Side-chain replacements in a minibinder for a Flavobacterium helix-turn-helix protein

The target is a helix-turn-helix protein from an unclassified Flavobacterium.

Target sequence: MKESSQIQLNAEQFQTEILKKLKAELLELSKNSQLKEPKEILTRQDVAELCQVDISTVNNWKNNGVITAYGLGGRVYYKRSEIEKSMIKIN

Starting binder: SNEKDKEIFEKLVKIIESMFVRLKKIGDPELEAKFEVIRKKLENAGNDIKIIYELLEELLQIVLEELKKSKDEEIKELLLEILYSVIYRLE

Structure prediction before any mutation:
């Protein structure tokens, strides 16, 4: 019987196994050229749409350090992967 | 470790609920019928983290199967965004 050991391992191991399986499935699908990965580099408007908030909220998040903005050639961009992670970490 | 399990539990529930919101926007009644079964199971799951993982796996499988069979590029893009969102939030 592994129920107590399974409870501790299940929390983190379930996350790891789901991640591994999902990444493998997506990699296999991308080899068949059936998929367009979501764009990683987002504008402010893209972030507002992704998070379903007003542009002013995105600006407040940037100015208060809630999200990280990146500059290139005088334009401001955001990384989708970082925005998604921030939504999980905000308590 | 019980407090960590509670945090993981809440994270997984939020991921599943975010998936429901995005899946409903697709507007496909057959797909909606499938994830609505899972949503009702989630409402009755209580605080059982193993059940939450099983529901997330079921929901991910529904999304993956729909992604593989869909011929609509806009629907495929939305489904793919759902899958990458789960990856970003779990990492």
């Amino acid at each position: 019987m592994k129920e107590s050991s399974q409870i501790q391992l299940n929390a983190e191991q379930f996350q790891t196994e789901i991640l591994k399986k999902l990444k493998a499935e997506l990699l296999e699908l991308s080899k068949n050229s059936q998929l367009k990965e979501p764009k990683e580099i987002l504008t402010r408007q893209d972030v507002a749409e992704l998070c379903q908030v007003d542009i002013s909220t995105v600006n407040n998040w940037k100015n208060n350090g809630v999200i990280t903005a990146y500059g290139l050639g005088g334009r401001v961009y955001y990384k989708r992967s970082e925005i998604e992670k921030s939504m999980i970490k905000i308590n | 470790s019980n407090e960590k399990d509670k945090e993981i539990f809440e994270k997984l529930v939020k991921i599943i609920e975010s998936m429901f919101v995005r899946l409903k926007k697709i507007g496909d009644p057959e797909l909606e019928a499938k994830f609505e079964v899972i949503r009702k199971k989630l409402e009755n799951a209580g605080n059982d983290i193993k059940i939450i993982y099983e529901l997330l796996e079921e929901l991910l499988q529904i999304v993956l199967e729909e992604l593989k069979k869909s011929k609509d590029e806009e629907i495929k893009e939305l489904l793919l965004e759902i899958l990458y969102s789960v990856i970003y939030r779990l990492e």

All structures and binding outcomes here are computed predictions, not experimental measurements.

1. For the Y53R, L56I, E91F mutant, predicted affinity declines from that of the starting binder, our baseline. Binder Tyr53 packs against the target's Ala11, Phe14, Gln15 and Ile18 and hydrogen-bonds to the Ala11 backbone. Binder Leu56 also meets target Ile18, while binder Glu91 lies against target Leu19 and forms a salt bridge with Lys23. The mutant has no reliable modelled placement, so its contacts are unknown and no one replacement can be blamed.

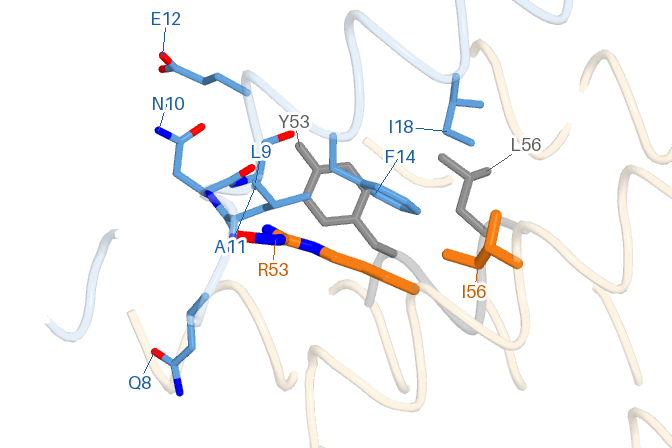
Y53R and L56I near target Ala11, Phe14 and Ile18, with old side chains gray, new ones orange and target residues blue. Only one of the repeated predictions is pictured each time, with dashes for its possible hydrogen bonds; the text counts only contacts that most of the models share.

2. With E57S and E91Q, the modelled interface is about as good as the baseline's. The short binder Ser57 only grazes target Ile18, which glutamate packs against. Binder Gln91 gives up the salt bridge but still rests on target Leu19 and Lys23. This suggests the charge is dispensable, although new contacts with target Ala11 and Glu12 may compensate. The baseline stays.

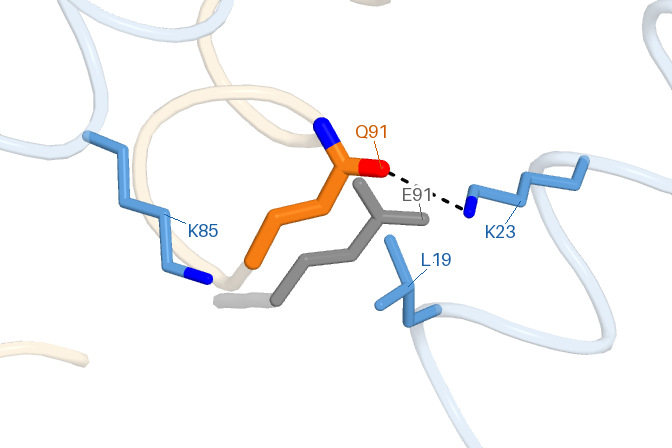
E91Q with target Leu19, Lys23 and Lys85.

3. If we introduce Y84Q and Y88F, we see looser predicted binding. Binder Tyr84 covers target Leu26, Glu37 and Pro38 and hydrogen-bonds to Glu37, while binder Tyr88 lies along target Arg80, Ser81 and Glu84. Glutamine removes one ring, and phenylalanine strips the hydroxyl from the other. Either loss could matter, but the mutant's position is too uncertain to tell, and both tyrosines are retained.

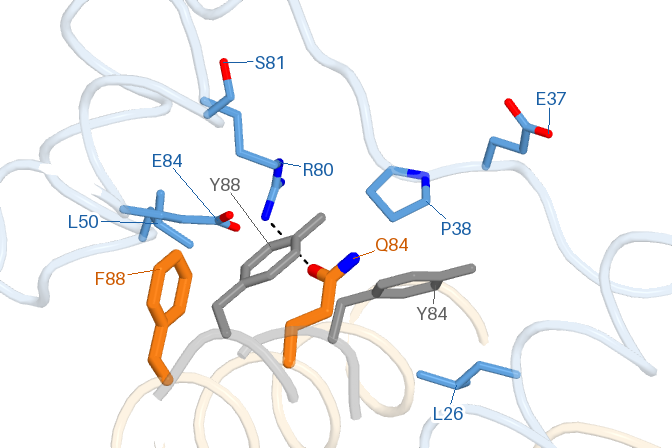
Y84Q and Y88F with target Leu26, Glu37, Pro38, Arg80, Ser81 and Glu84.

4. The forecast for K11S, L90V and E91R is a loss of affinity. Binder Lys11 hydrogen-bonds to target Gln15 and touches Ile88, and binder Leu90 packs on target Gln15 and Leu19. Serine and valine may fall short of these partners, while arginine at binder position 91 would bring a positive charge toward target Lys23. No dependable complex emerges to test these ideas, and the mutant is set aside.

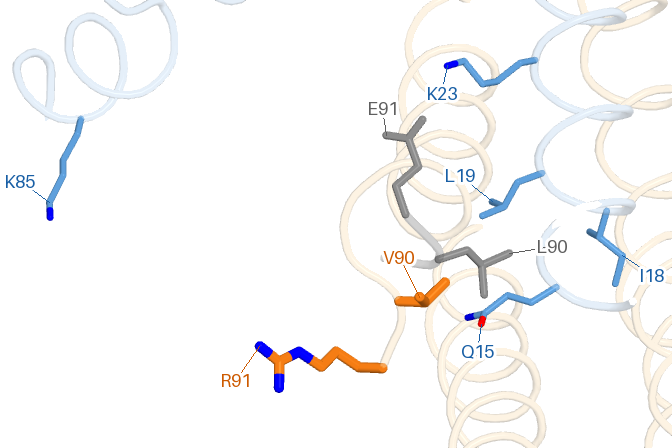
L90V and E91R with target Gln15, Leu19 and Lys23.

5. If L64I and K68Y are introduced, the predicted verdict is impaired binding. Binder Leu64 rests on target Leu22 and Glu25, and binder Lys68 pairs with that glutamate while leaning on target Leu29. Tyrosine cannot supply the charge, and isoleucine branches closer to the backbone, which may alter the fit. The mutant's binding mode is unresolved, and the baseline stands.

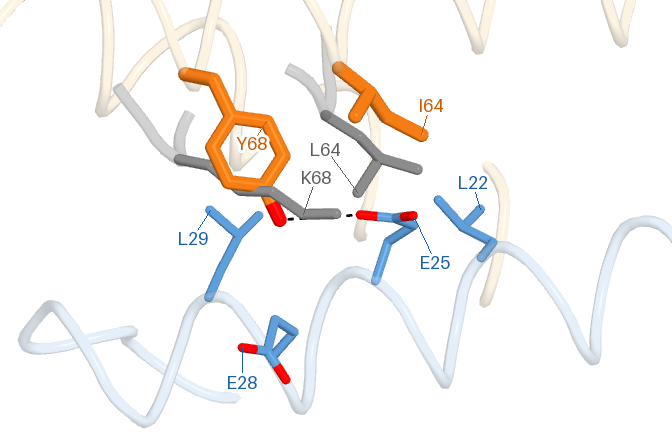
L64I and K68Y with target Leu22, Glu25 and Leu29.

6. For the L80N, R89L mutant, computed affinity falls. Binder Leu80 contacts target Leu35 and Pro38, a nonpolar patch that may suit an amide poorly. Binder Arg89 forms a salt bridge with target Glu84 and packs on Ile88, and leucine offers less reach and no charge. Without a credible model of the complex, these effects cannot be separated. Neither replacement is kept.

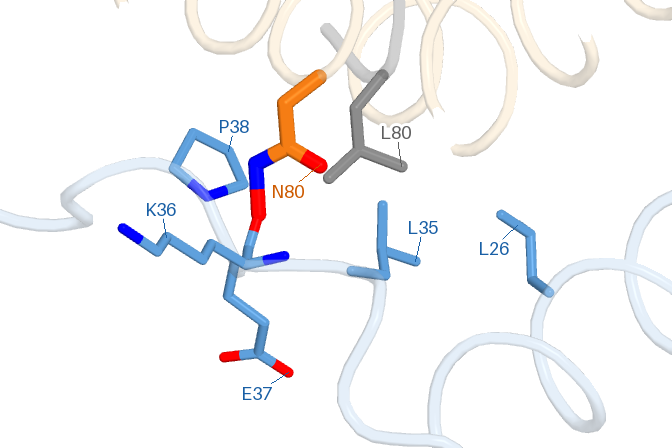
L80N with target Leu26, Leu35 and Pro38.

7. With K11H, K68M and Y88W, the modelled interface is likely worse than the baseline's. Histidine shortens the binder side chain that reaches target Gln15, methionine removes the charge facing target Glu25, and tryptophan puts a larger ring against target Arg80, Ser81 and Glu84. Each is a plausible liability, but the mutant cannot be placed with confidence and is dropped.

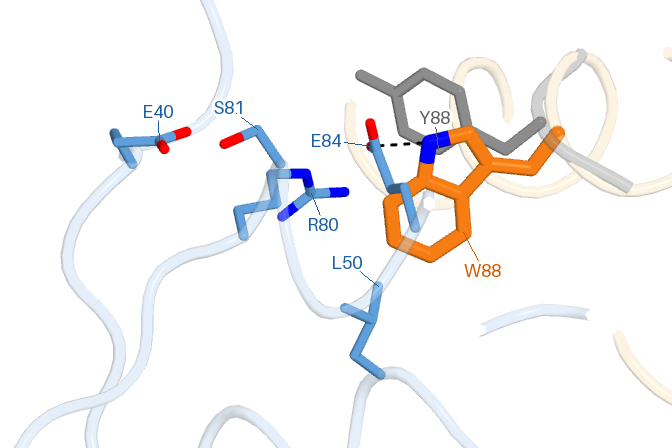
Y88W with target Arg80, Ser81 and Glu84.

8. If we introduce K4Y and Y53T, predicted binding weakens. Binder Lys4 forms a salt bridge with target Glu12, which tyrosine cannot reproduce. Threonine replaces the binder ring beside target Phe14 and Ile18 with a small, β-branched side chain less suited to a helix. No trustworthy arrangement is found, so the cause remains open and the baseline is unchanged.

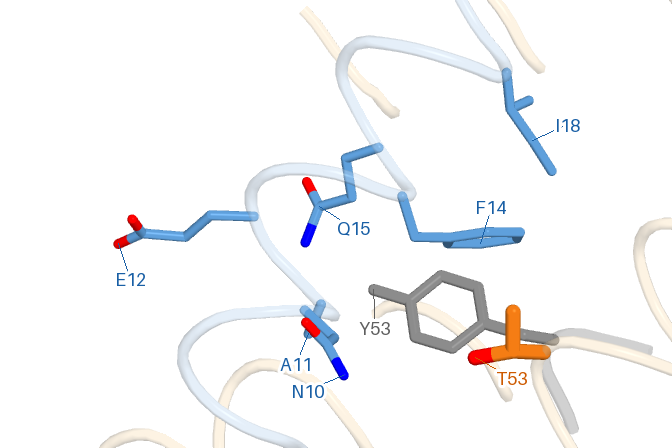
Y53T with target Ala11, Phe14, Gln15 and Ile18.

9. The forecast for L67F, Y88A and E91D is lower affinity. Phenylalanine adds bulk where binder Leu67 meets target Leu29 and Leu35. Alanine removes the binder ring lying on target Arg80, Ser81 and Glu84, and aspartate keeps the charge facing target Lys23 but has less reach. This mutant also lacks a settled position and is discarded. All three replacements of binder Tyr88 accompany predicted losses, though none is made alone.

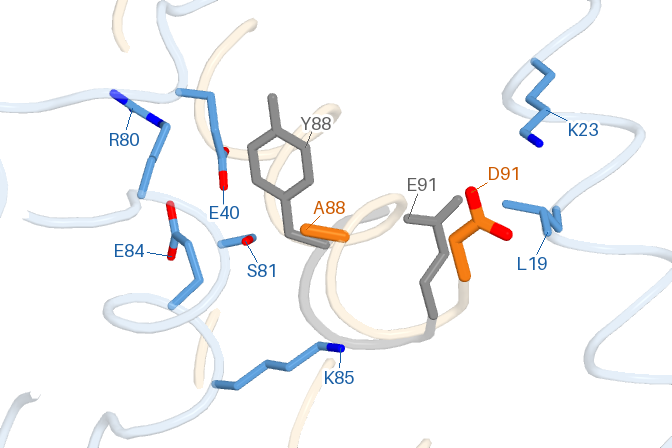
Y88A and E91D with target Leu19, Lys23, Arg80, Ser81 and Glu84.

10. If K25H and L67K are introduced, binding is predicted to suffer. Binder Lys25 only brushes target Gln52, whereas binder Leu67 sits against target Leu29 and Leu35. A charge between those leucines is the more obvious suspect, though the mutant yields no reliable structure to confirm it. The starting binder remains the baseline.

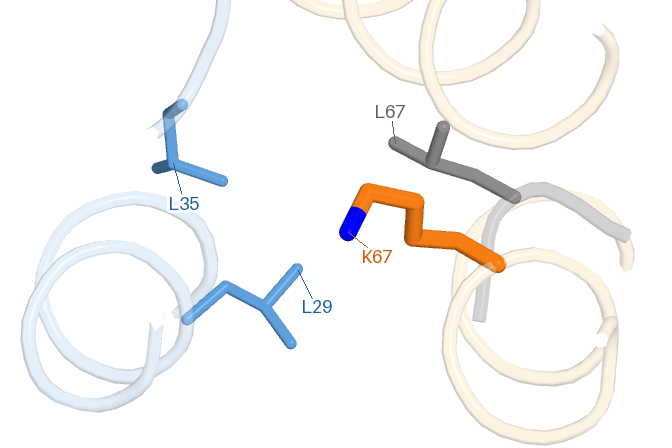
L67K with target Leu29 and Leu35.

11. For the Y53A, S85G mutant, predicted affinity improves. Binder Ala53 keeps only the contact with target Phe14, giving up the tyrosine's other packing and its hydrogen bond. Binder Gly85 loses serine's hydrogen bond to target Glu84 and hardly meets that residue. These lost contacts do not explain the gain, although smaller side chains might let the helices settle more comfortably. The pair enters the new baseline, with neither credited alone.

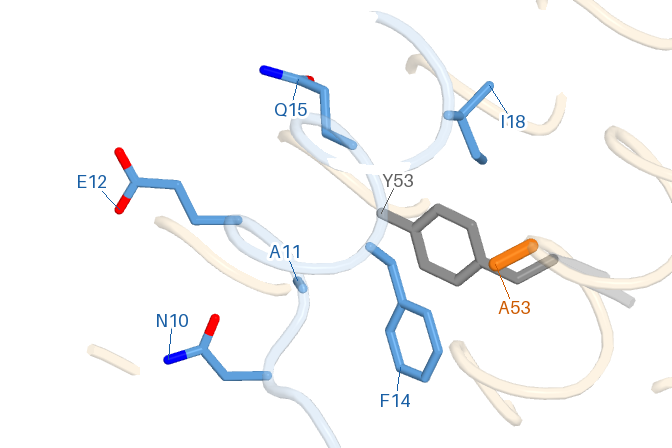
Y53A with target Ala11, Phe14, Gln15 and Ile18.

12. With K25S and E91L, the modelled interface is far worse than the new baseline's. Binder Lys25 now packs on target Gln52, which serine may not reach. Leucine at binder position 91 could suit target Leu19 but offers Lys23 no polar partner. Since glutamine is tolerated there in mutant 2, the missing salt bridge seems an incomplete explanation. The mutant has no well-defined placement and is not kept.

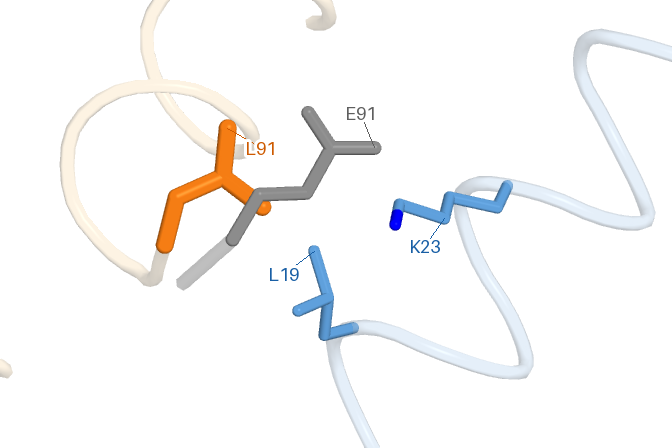
E91L with target Leu19 and Lys23.

13. If we introduce K4E, E57K and K68F, we see much looser predicted binding. Binder position 4 now presents a like charge to target Glu12, position 57 reverses its charge beside target Ile18, and position 68 loses its salt bridge with target Glu25. An electrostatic mismatch is plausible, but the mutant's contacts cannot be established. The baseline holds.

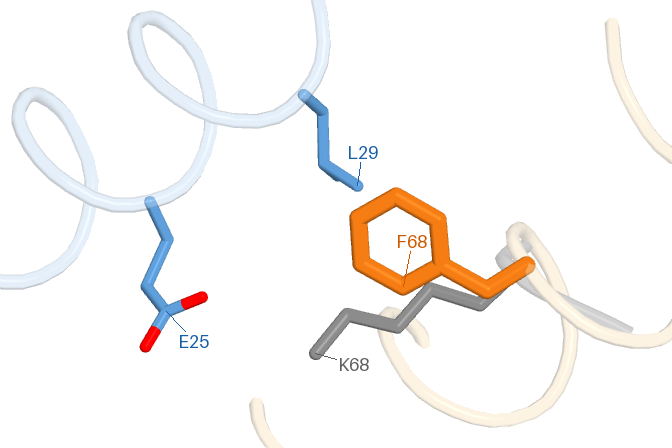
K68F, overlaid on the baseline's pose, with target Glu25 and Leu29.

14. The forecast for S18I, E73Q and E77Q is a large gain in affinity. None of the three original residues has a steady target contact. Binder Ile18 now packs on target Met87, and binder Gln77 hydrogen-bonds to the backbone of target Lys36, plausibly because an amide can donate a hydrogen bond where a carboxylate cannot. Binder Gln73 still has no lasting partner. Elsewhere, binder Ile87 reaches target Leu26, binder Arg89 bonds to the backbone of target Glu84, and binder Lys4 loses its salt bridge. A broader interface may account for the gain, and all three replacements join the baseline.

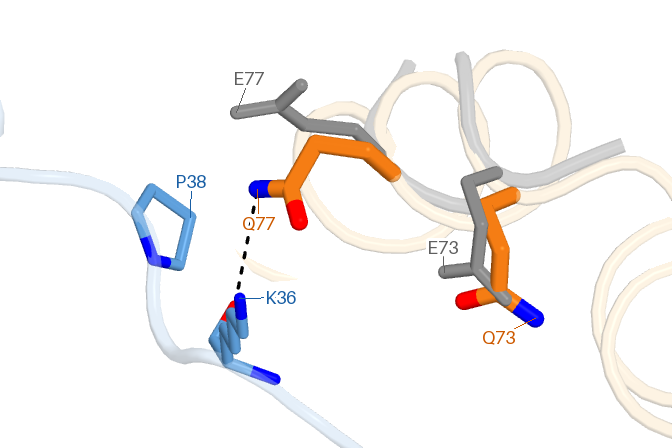
E73Q and E77Q with target Lys36 and Pro38.

15. If A53E and I87V are introduced, the predicted verdict is improved binding. Binder Glu53 touches target Phe14, as alanine does. Binder Val87, one carbon smaller than isoleucine, keeps target Leu19, Leu22 and Lys23 but lets go of Leu26. These local contacts do not explain the improvement, which may reflect a wider adjustment: binder Lys4 regains its salt bridge, Lys50 bonds to the backbone of target Leu9, and Leu12 replaces Ile49 against target Phe14. This mutant becomes the baseline.

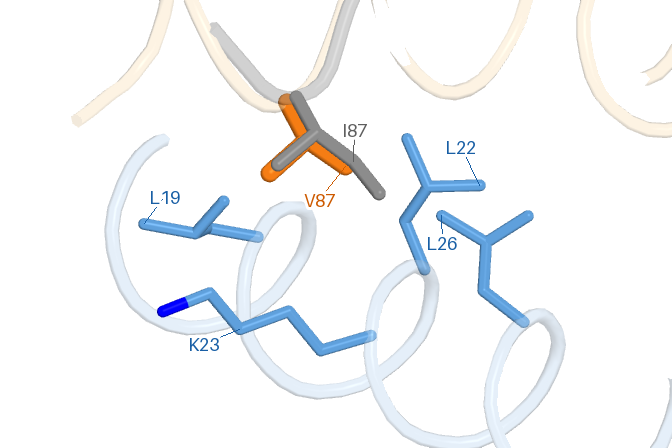
I87V with target Leu19, Leu22, Lys23 and Leu26.

16. For the E53A, L80T, R89M mutant, predicted affinity rises. Binder position 53 returns to alanine and still meets target Phe14. Binder Leu80 only skims the target in the baseline, whereas Thr80 packs on target Leu35 and Pro38. Binder Met89 gives up arginine's salt bridge and backbone hydrogen bond to target Glu84, but packs on Glu84, Met87 and Ile88. Against the predicted loss in mutant 6, this suggests that shape matters at these two positions, with threonine's methyl group and methionine's flexible chain perhaps fitting better than asparagine and leucine. No replacement is isolated, and all three are kept.

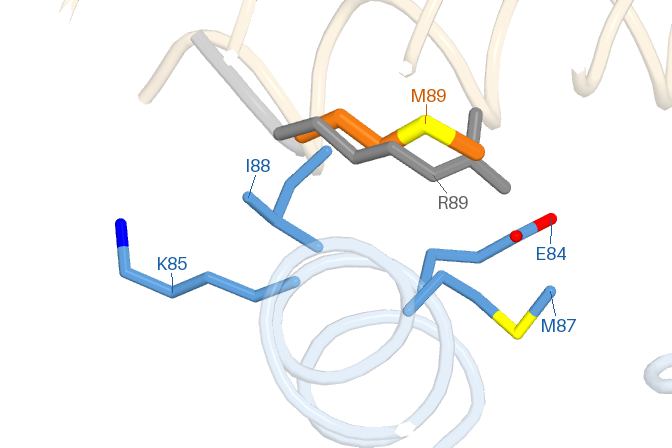
R89M with target Glu84, Met87 and Ile88.

Mutant 16 is the best design overall, predicted to bind far better than the starting binder and with a confidently modelled interface. It carries S18I, Y53A, E73Q, E77Q, L80T, S85G, I87V and R89M.

Final binder: SNEKDKEIFEKLVKIIEIMFVRLKKIGDPELEAKFEVIRKKLENAGNDIKIIAELLEELLQIVLEELKKSKDQEIKQLLTEILYGVVYMLE

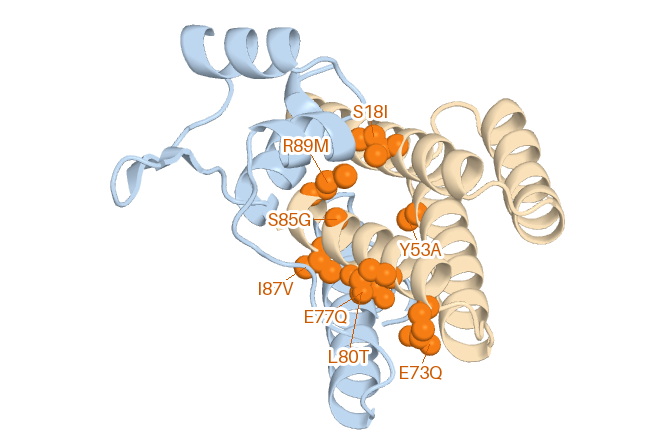
The final complex, with the target pale blue, the binder pale orange and side chains that differ from the start as orange spheres.

The predictions favor a binder that covers the target's hydrophobic stripe of Phe14, Ile18, Leu19, Leu22 and Leu26 with aliphatic side chains, here binder Ile49, Ala53, Leu56, Leu60, Leu83, Val86, Val87 and Leu90. Extra bulk is not required, since alanine serves at 53 and valine at 87. They also favor nonpolar contact with target Met87 and Ile88, from binder Ile15, Ile18 and Met89, and a compact Thr80 against target Leu35 and Pro38. The binder's Tyr84 and Tyr88 are best retained, as are the long polar side chains around the edge: Lys11 for target Gln15, Arg22 for target Glu84, Lys68 for target Glu25, and glutamate or glutamine at 91 for target Lys23. Binder Gln77 belongs to the largest predicted gain, although its hydrogen bond is not evident in the final model.

The predictions disfavor combinations that put like charges opposite target Glu12 or Lys23, remove the charge facing target Glu25, place lysine or phenylalanine at binder position 67, or alter the tyrosines at 84 and 88. Because every mutant combines replacements, these preferences are inferences about individual positions rather than separately established rules.